A binder for this site on the dUTP diphosphatase of Hadesarchaea archaeon faces a mixed chemical problem. Across its strands and loops, acidic and basic side chains lie among exposed aromatic and aliphatic ones, so covering a greasy patch can mean crowding a charge. All structures here are modelled, and each outcome comes from comparing predictions, not measurements.

Target sequence: MKLRYRKLDPSARIEGPRHEGDAGVDLFSSEEVVVEPGESRWVGTGIAVEIPRGYVGIVKERSGLAHRFGTGAGVVDSSYRGEVRVLVRNLGREPLRIGKGEPLAQLLLLPCAEVELEEGELSPTERGERGFGSTRSSGGPLST

Starting design, a three-helix minibinder of 77 residues: NAAVRRFAREQDEIDRAFEKPGLSEDEFNRAMDKHNELDRRVSEEVDRIEREEGDEAAVRFNRAMVALRRAYAAARQ

Structure prediction before any mutation:
């Protein structure tokens, strides 16, 4: 699958998966910022993406930084065309310096069902009847 | 562009709200709601520009937003 993107400033970087079979596209900071302990900042990537319909983008912390910030806006909808930004919350005890071009996050593309809500009784599960796991053309269990 | 300046000011206010030390849960949630609403409005404007003026105009709008956000961030420091 191809992900269409645009660079929105000169510092923007984006890189595909590093190894065959790796998930995620690497996002990098396009700005220099210092986040003090206990502060939160939106850090820009300088990148806009076109996520295909039927998919959602998940902005995920890199494993080496996961204990230092969380993202309250880690979802990028298929209709979003603005700059992808990462909410950085400094959970450490030292100032967190993020420089231009430094690794910031990963973007994962996941299939995402469009849902329509319907209130009603839930269907029984087949798990509650051991005999229902077997089907025969003649005299088989009830069909679902 | 007047829309770029309005959105950028609004973004600056939201950014300042997140940068407040010791945010309560309610304060964080309110700031996040405003952030998500602004993102939706910006996306709608970009989509409108793309439909009416073409892809290059939409890219110029987004680049202007980024540049102005950087300027506001520098002024905050």

Mutations always refer to the binder. Each variant is built on, and compared with, the best design so far, called the incumbent.

## Variant 1

The pair p.Asp15Pro + p.Phe18Met is strongly disfavored by the calculation. In helix 1, binder Phe18 lies against target Ser40, Trp42 and Leu87, while Asp15 only grazes Trp42. Proline may distort the helix, and methionine lacks a flat aromatic face, but the variant has no reliable binding geometry to inspect.

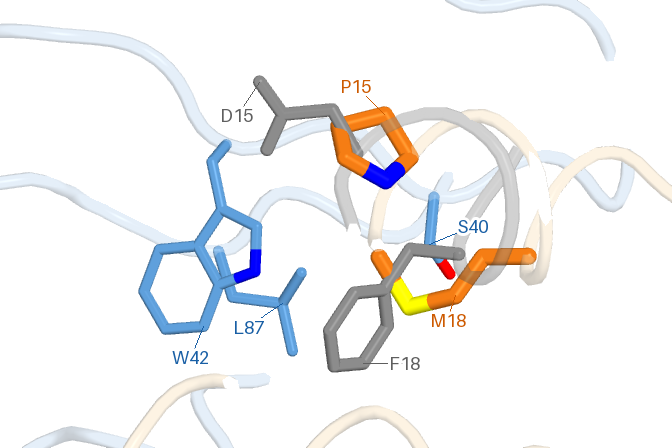
Mutations p.Asp15Pro + p.Phe18Met overlaid on the incumbent's pose by target Ser40, Trp42 and Leu87, with old side chains gray, new ones orange and target residues blue. These views use one predicted model apiece and draw its polar contacts as dashes; only those that persist from model to model count as bonds in the text.

## Variant 2

With p.Asp15Asn + p.Arg70Ile, the calculation strongly disfavors the design. Binder Arg70, in helix 3, forms salt bridges with target Asp9, Glu31 and Glu83 and hydrogen-bonds to Ser30. Isoleucine can do neither, a plausible cost, although the mutations are not separated and no dependable pose emerges.

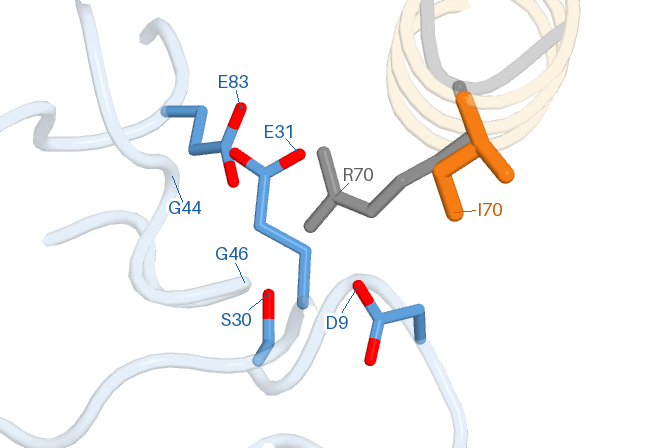
Mutation p.Arg70Ile overlaid near target Asp9, Ser30, Glu31 and Glu83.

## Variant 3

Next, p.Glu19Leu + p.Asp55Phe is heavily disfavored. In the incumbent, binder Glu19 pairs with target Arg41, and binder Asp55 with target Arg6. Hydrophobic replacements cannot keep these salt bridges, which may contribute to the variant's uncertain placement.

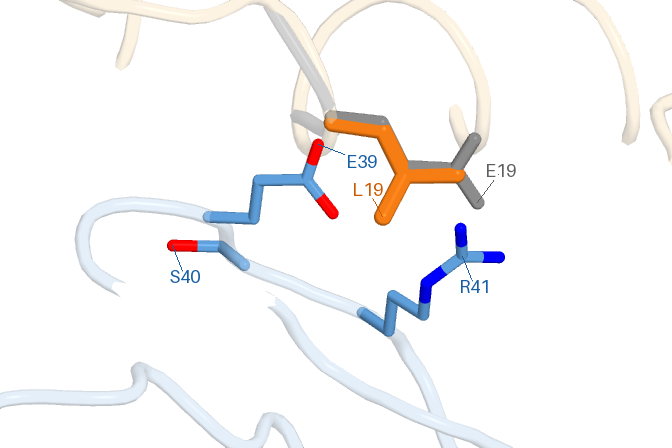
Mutation p.Glu19Leu overlaid beside target Glu39, Ser40 and Arg41.

## Variant 4

The combination p.Asp39Asn + p.Arg63Gln + p.Arg70Lys is also disfavored by a wide margin. It alters binder Asp39, which pairs with target Arg85, and Arg63, which hydrogen-bonds to the backbone of target Lys7, along with the acid-facing Arg70. Each substitution is chemically mild, and without a trustworthy pose none can be singled out.

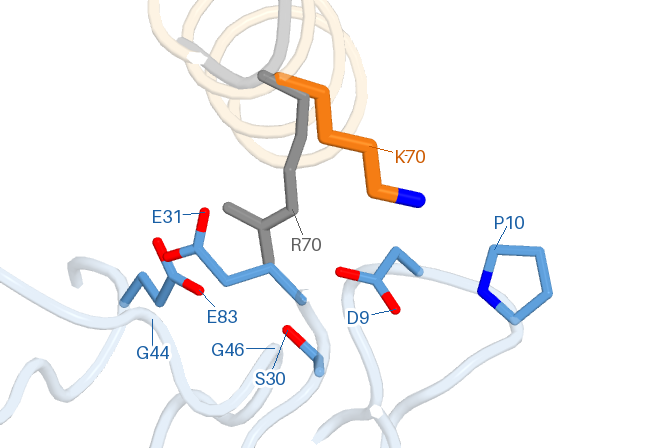
Mutation p.Arg70Lys overlaid among target Asp9, Ser30, Glu31 and Glu83.

## Variant 5

Introducing p.Asp55Tyr + p.Asn62Tyr gives a variant that the calculation disfavors. Binder Asn62, in helix 3, touches target Leu8 and hydrogen-bonds to the backbone of target Arg81. A tyrosine may be too bulky there, and the other removes the acid facing target Arg6. Both explanations are tentative because the pose is unresolved.

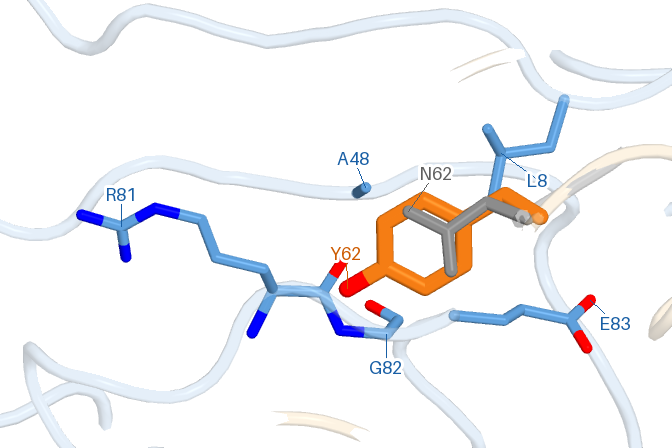
Mutation p.Asn62Tyr overlaid near target Leu8, Arg81 and Glu83.

## Variant 6

The calculation, given p.Val59Leu + p.Ala73Arg, favors the variant. Both positions lie in helix 3, where Leu59 rests on target Arg6 as valine did. Binder Ala73 had no persistent partner, whereas Arg73 forms a salt bridge with target Glu31, touches Val33 and hydrogen-bonds to the backbone of Trp42.

This longer reach plausibly outweighs repulsion from nearby target Arg41, though leucine may contribute too. Both mutations enter the incumbent.

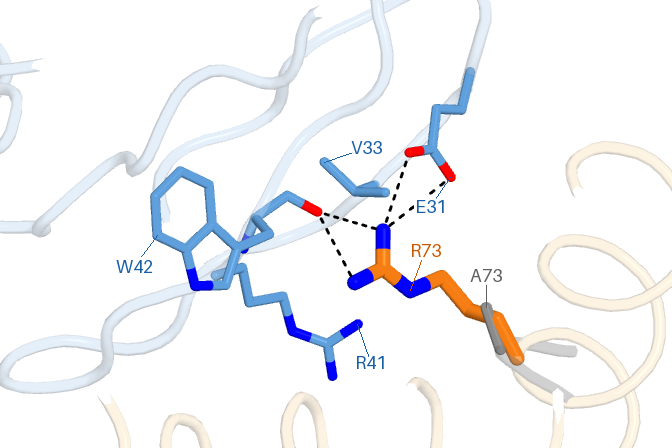
Mutation p.Ala73Arg with target Glu31, Val33, Arg41 and Trp42.

## Variant 7

The pair p.Asp39Lys + p.Arg70Trp is sharply disfavored. Lysine reverses the charge facing target Arg85, and tryptophan puts a large neutral ring where binder Arg70 meets the target's acids. Either mismatch could matter, but no credible complex is available to tell them apart.

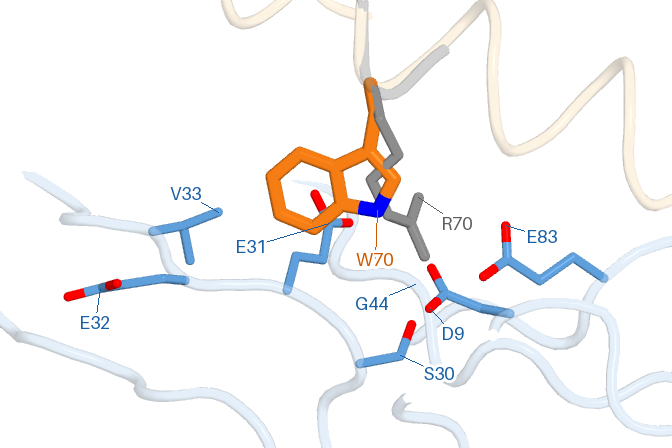
Mutation p.Arg70Trp overlaid near target Asp9, Glu31 and Glu83.

## Variant 8

Together, p.Phe18Gln + p.Asp39Trp + p.Asp55Trp are strongly disfavored by the calculation. Glutamine replaces the ring against target Trp42 and Leu87, while tryptophans replace the acids facing target Arg85 and Arg6. The pose is unreliable, so lost packing and excess bulk remain only possible causes.

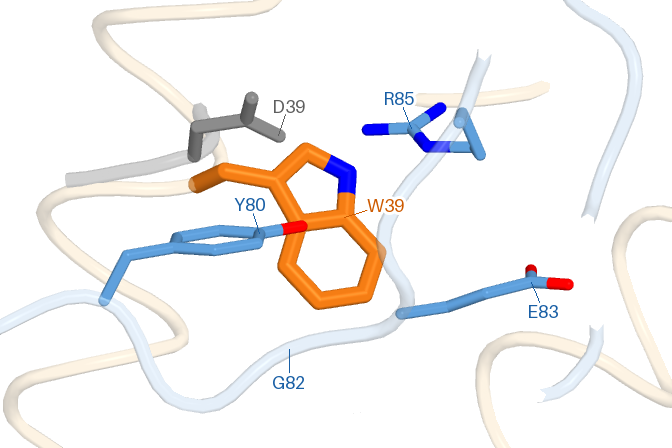
Mutation p.Asp39Trp overlaid beside target Tyr80, Glu83 and Arg85.

## Variant 9

The pair p.Asn62Leu + p.Arg70Lys is strongly favored by the calculation. Binder Leu62 gives up the hydrogen bond to the backbone of target Arg81 but stays against target Leu8, an apt hydrophobic partner. Binder Lys70 keeps the salt bridge to target Asp9 and hydrogen-bonds to the Ser30 backbone, leaving Glu31 and Glu83 and sitting near the like charge of target Lys100.

Elsewhere, binder Arg69 picks up a salt bridge with target Glu83 and loses its hydrogen bond to the Trp42 backbone, while binder Asp39 parts from target Arg85. Better hydrophobic matching or a better division of the acids might explain the gain, but the contacts do not settle it. Both mutations are kept, including the Lys70 that was part of disfavored variant 4.

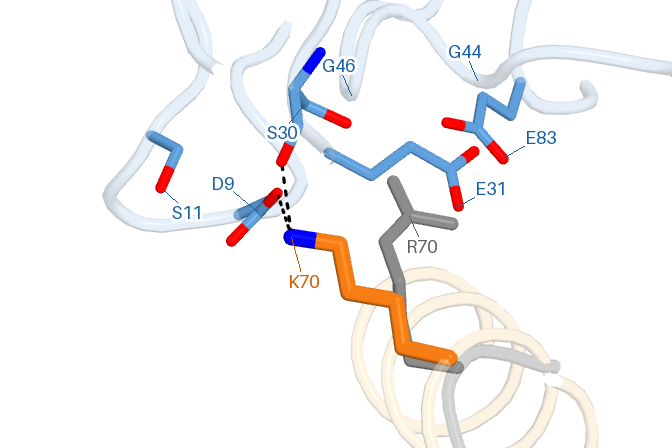
Mutation p.Arg70Lys with target Asp9, Ser30, Glu31 and Glu83.

## Variant 10

Adding p.Arg5Glu + p.Glu19Asn + p.Asp39Asn is favored. Binder Asn19 exchanges the salt bridge with target Arg41 for a hydrogen bond to the backbone of target Ser40, a suitable job for a short amide. Binder Asn39 still lies against target Tyr80, and since Asp39 had already lost its salt bridge, removing that charge may cost little.

Binder position 5 has no lasting target contact before or after, and binder Arg69 stops packing against target Arg85. The source of the gain is unclear, and all three mutations carry forward.

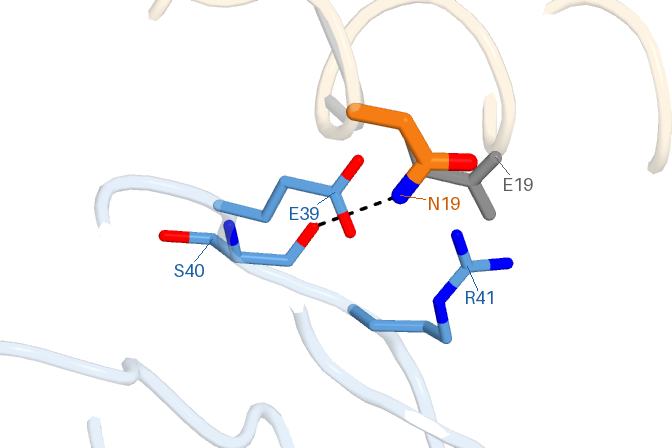
Mutation p.Glu19Asn with target Glu39, Ser40 and Arg41.

## Variant 11

For p.Asp33Ala + p.Arg63Gln, the calculation disfavors the change. Binder Gln63 still touches target Leu8 but loses arginine's hydrogen bond to the Lys7 backbone, while binder Ser43 gains contact with target Arg81. The missing bond may contribute, but so may binder position 33, despite having no regular target partner.

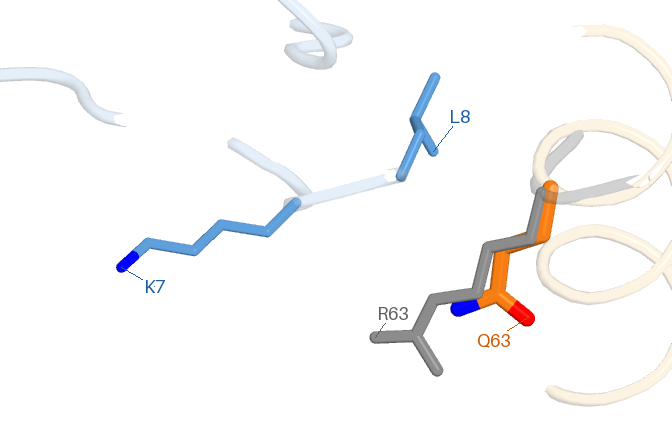
Mutation p.Arg63Gln beside target Lys7 and Leu8.

## Variant 12

The set p.Asp15Tyr + p.Asn19Tyr + p.Val66Tyr is heavily disfavored. By now, binder Asp15 lies on target Trp42 and pairs with Arg85, Asn19 bonds to the target backbone, and Val66 fits against target Leu8, Asp9 and Glu83. Large rings may crowd these positions, though the calculation finds no convincing pose to confirm this.

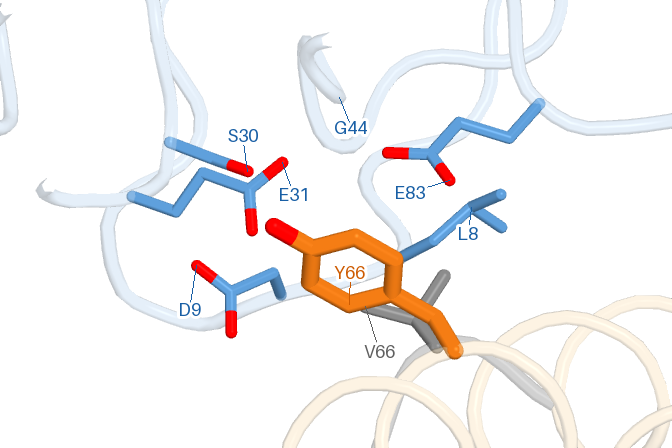
Mutation p.Val66Tyr overlaid near target Leu8, Asp9 and Glu83.

## Variant 13

With p.Ile49Thr + p.Arg63Gln, the design is strongly disfavored and its placement becomes uncertain. Binder Arg63 again gives way to a shorter, neutral residue at target Lys7 and Leu8. Binder Ile49, in helix 2, has no sustained target contact, so any effect of threonine may come through the binder's own packing.

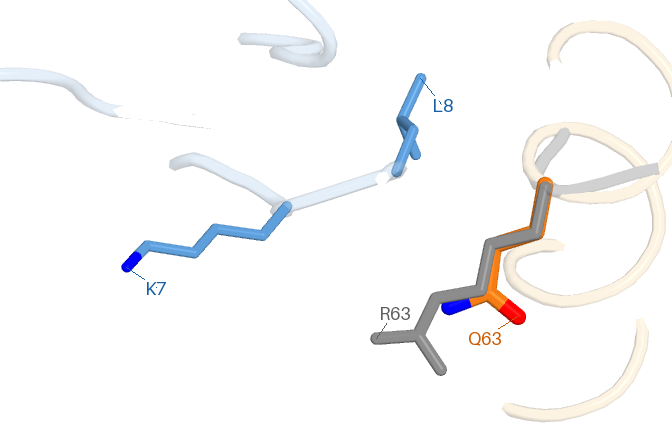
Mutation p.Arg63Gln overlaid at target Lys7 and Leu8.

## Variant 14

The calculation rates p.Gln11Tyr + p.Asp47Trp + p.Lys70Phe as strongly disfavored. Binder Gln11 rests on target Arg85, and Asp47 just brushes target Arg81. Phenylalanine cannot reproduce the salt bridge from binder Lys70 to target Asp9, echoing the other neutral replacements there, but the pose is too doubtful to assign a cause.

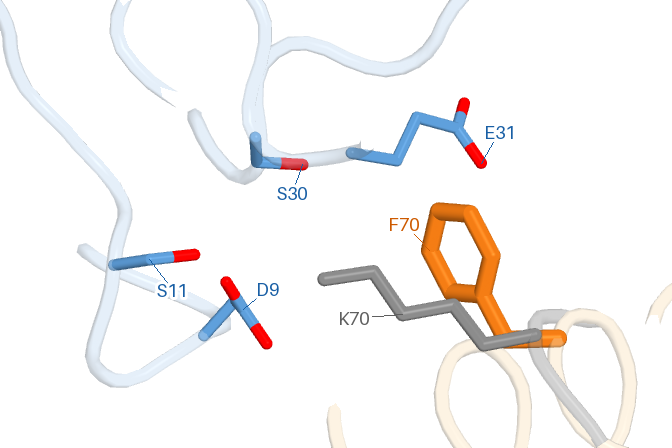
Mutation p.Lys70Phe overlaid near target Asp9, Ser11, Ser30 and Glu31.

## Variant 15

Combining p.Ala31Leu + p.Arg63Gln is disfavored by a large margin, with no well-defined pose. Binder Ala31, in helix 2, does not consistently touch the target. A larger leucine might disturb the binder's helices, compounding any loss at target Lys7, but the contacts alone do not explain the drop.

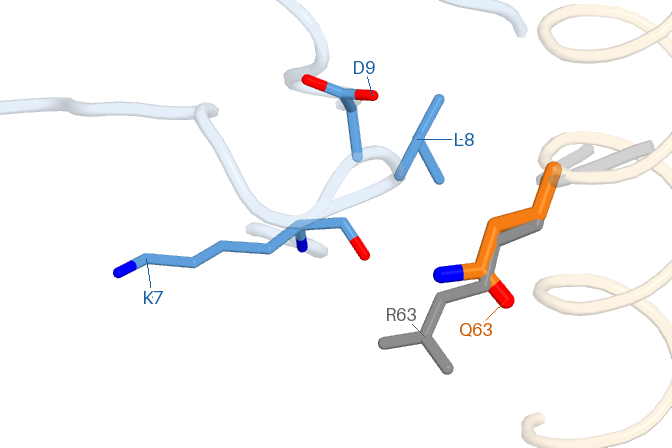
Mutation p.Arg63Gln overlaid beside target Lys7, Leu8 and Asp9.

## Variant 16

The pair p.Arg63Gln + p.Ala71Glu is neither favored nor disfavored by the calculation, and the incumbent stays. Binder Gln63 again keeps target Leu8 and loses the Lys7 backbone bond, while binder position 71 remains without a stable partner. Unless Glu71 compensates, that bond appears dispensable, which suggests that the accompanying mutations mattered in the earlier Gln63 variants.

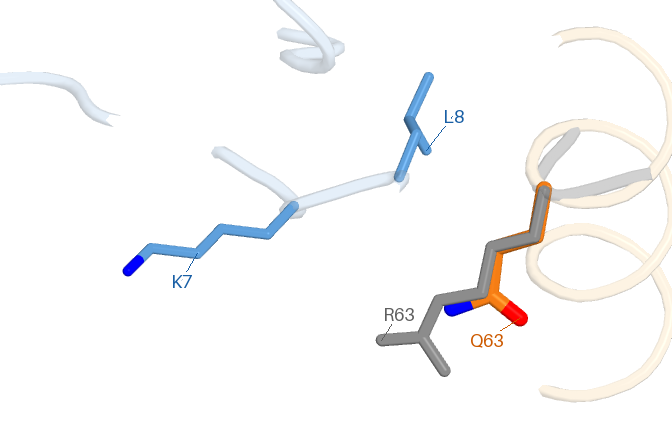
Mutation p.Arg63Gln next to target Lys7 and Leu8.

## The resulting design

The overall best is variant 10, which carries p.Arg5Glu + p.Glu19Asn + p.Asp39Asn + p.Val59Leu + p.Asn62Leu + p.Arg70Lys + p.Ala73Arg. The calculation strongly favors it over the start and predicts its interface with confidence.

Final sequence: NAAVERFAREQDEIDRAFNKPGLSEDEFNRAMDKHNELNRRVSEEVDRIEREEGDEAALRFLRAMVALRKAYRAARQ

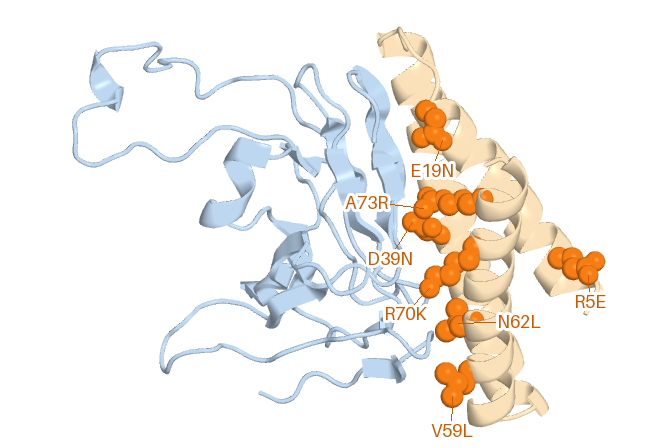
The final complex, with the target pale blue, the binder pale orange and side chains that differ from the start as orange spheres.

## What this target wants

The predictions favor a helix 3 that combines aliphatic packing with positive charge. Binder Leu59 lies on target Arg6, and Leu62, Arg63 and Val66 gather around target Leu8. Binder Arg69, Lys70 and Arg73 share the acidic patch of target Asp9, Glu31 and Glu83, with Arg73 also reaching the Trp42 backbone.

In helices 1 and 2, the favored design surrounds target Trp42 with binder Phe18, Met32 and His35, and sets Phe28 on target Leu87. Compact polar residues complete the surface: binder Asp15 pairs with target Arg85, Asn19 and Ser43 bond to the target backbone, and Asn39 meets target Tyr80.

The predictions argue against removing the positive charge at binder position 70, replacing Phe18, or placing large aromatics at positions 39, 55, 62 and 66. Binder positions away from the interface, such as 31, 33 and 49, should not be assumed free to change. Because every mutation was tested alongside others, these preferences are inferences from combinations.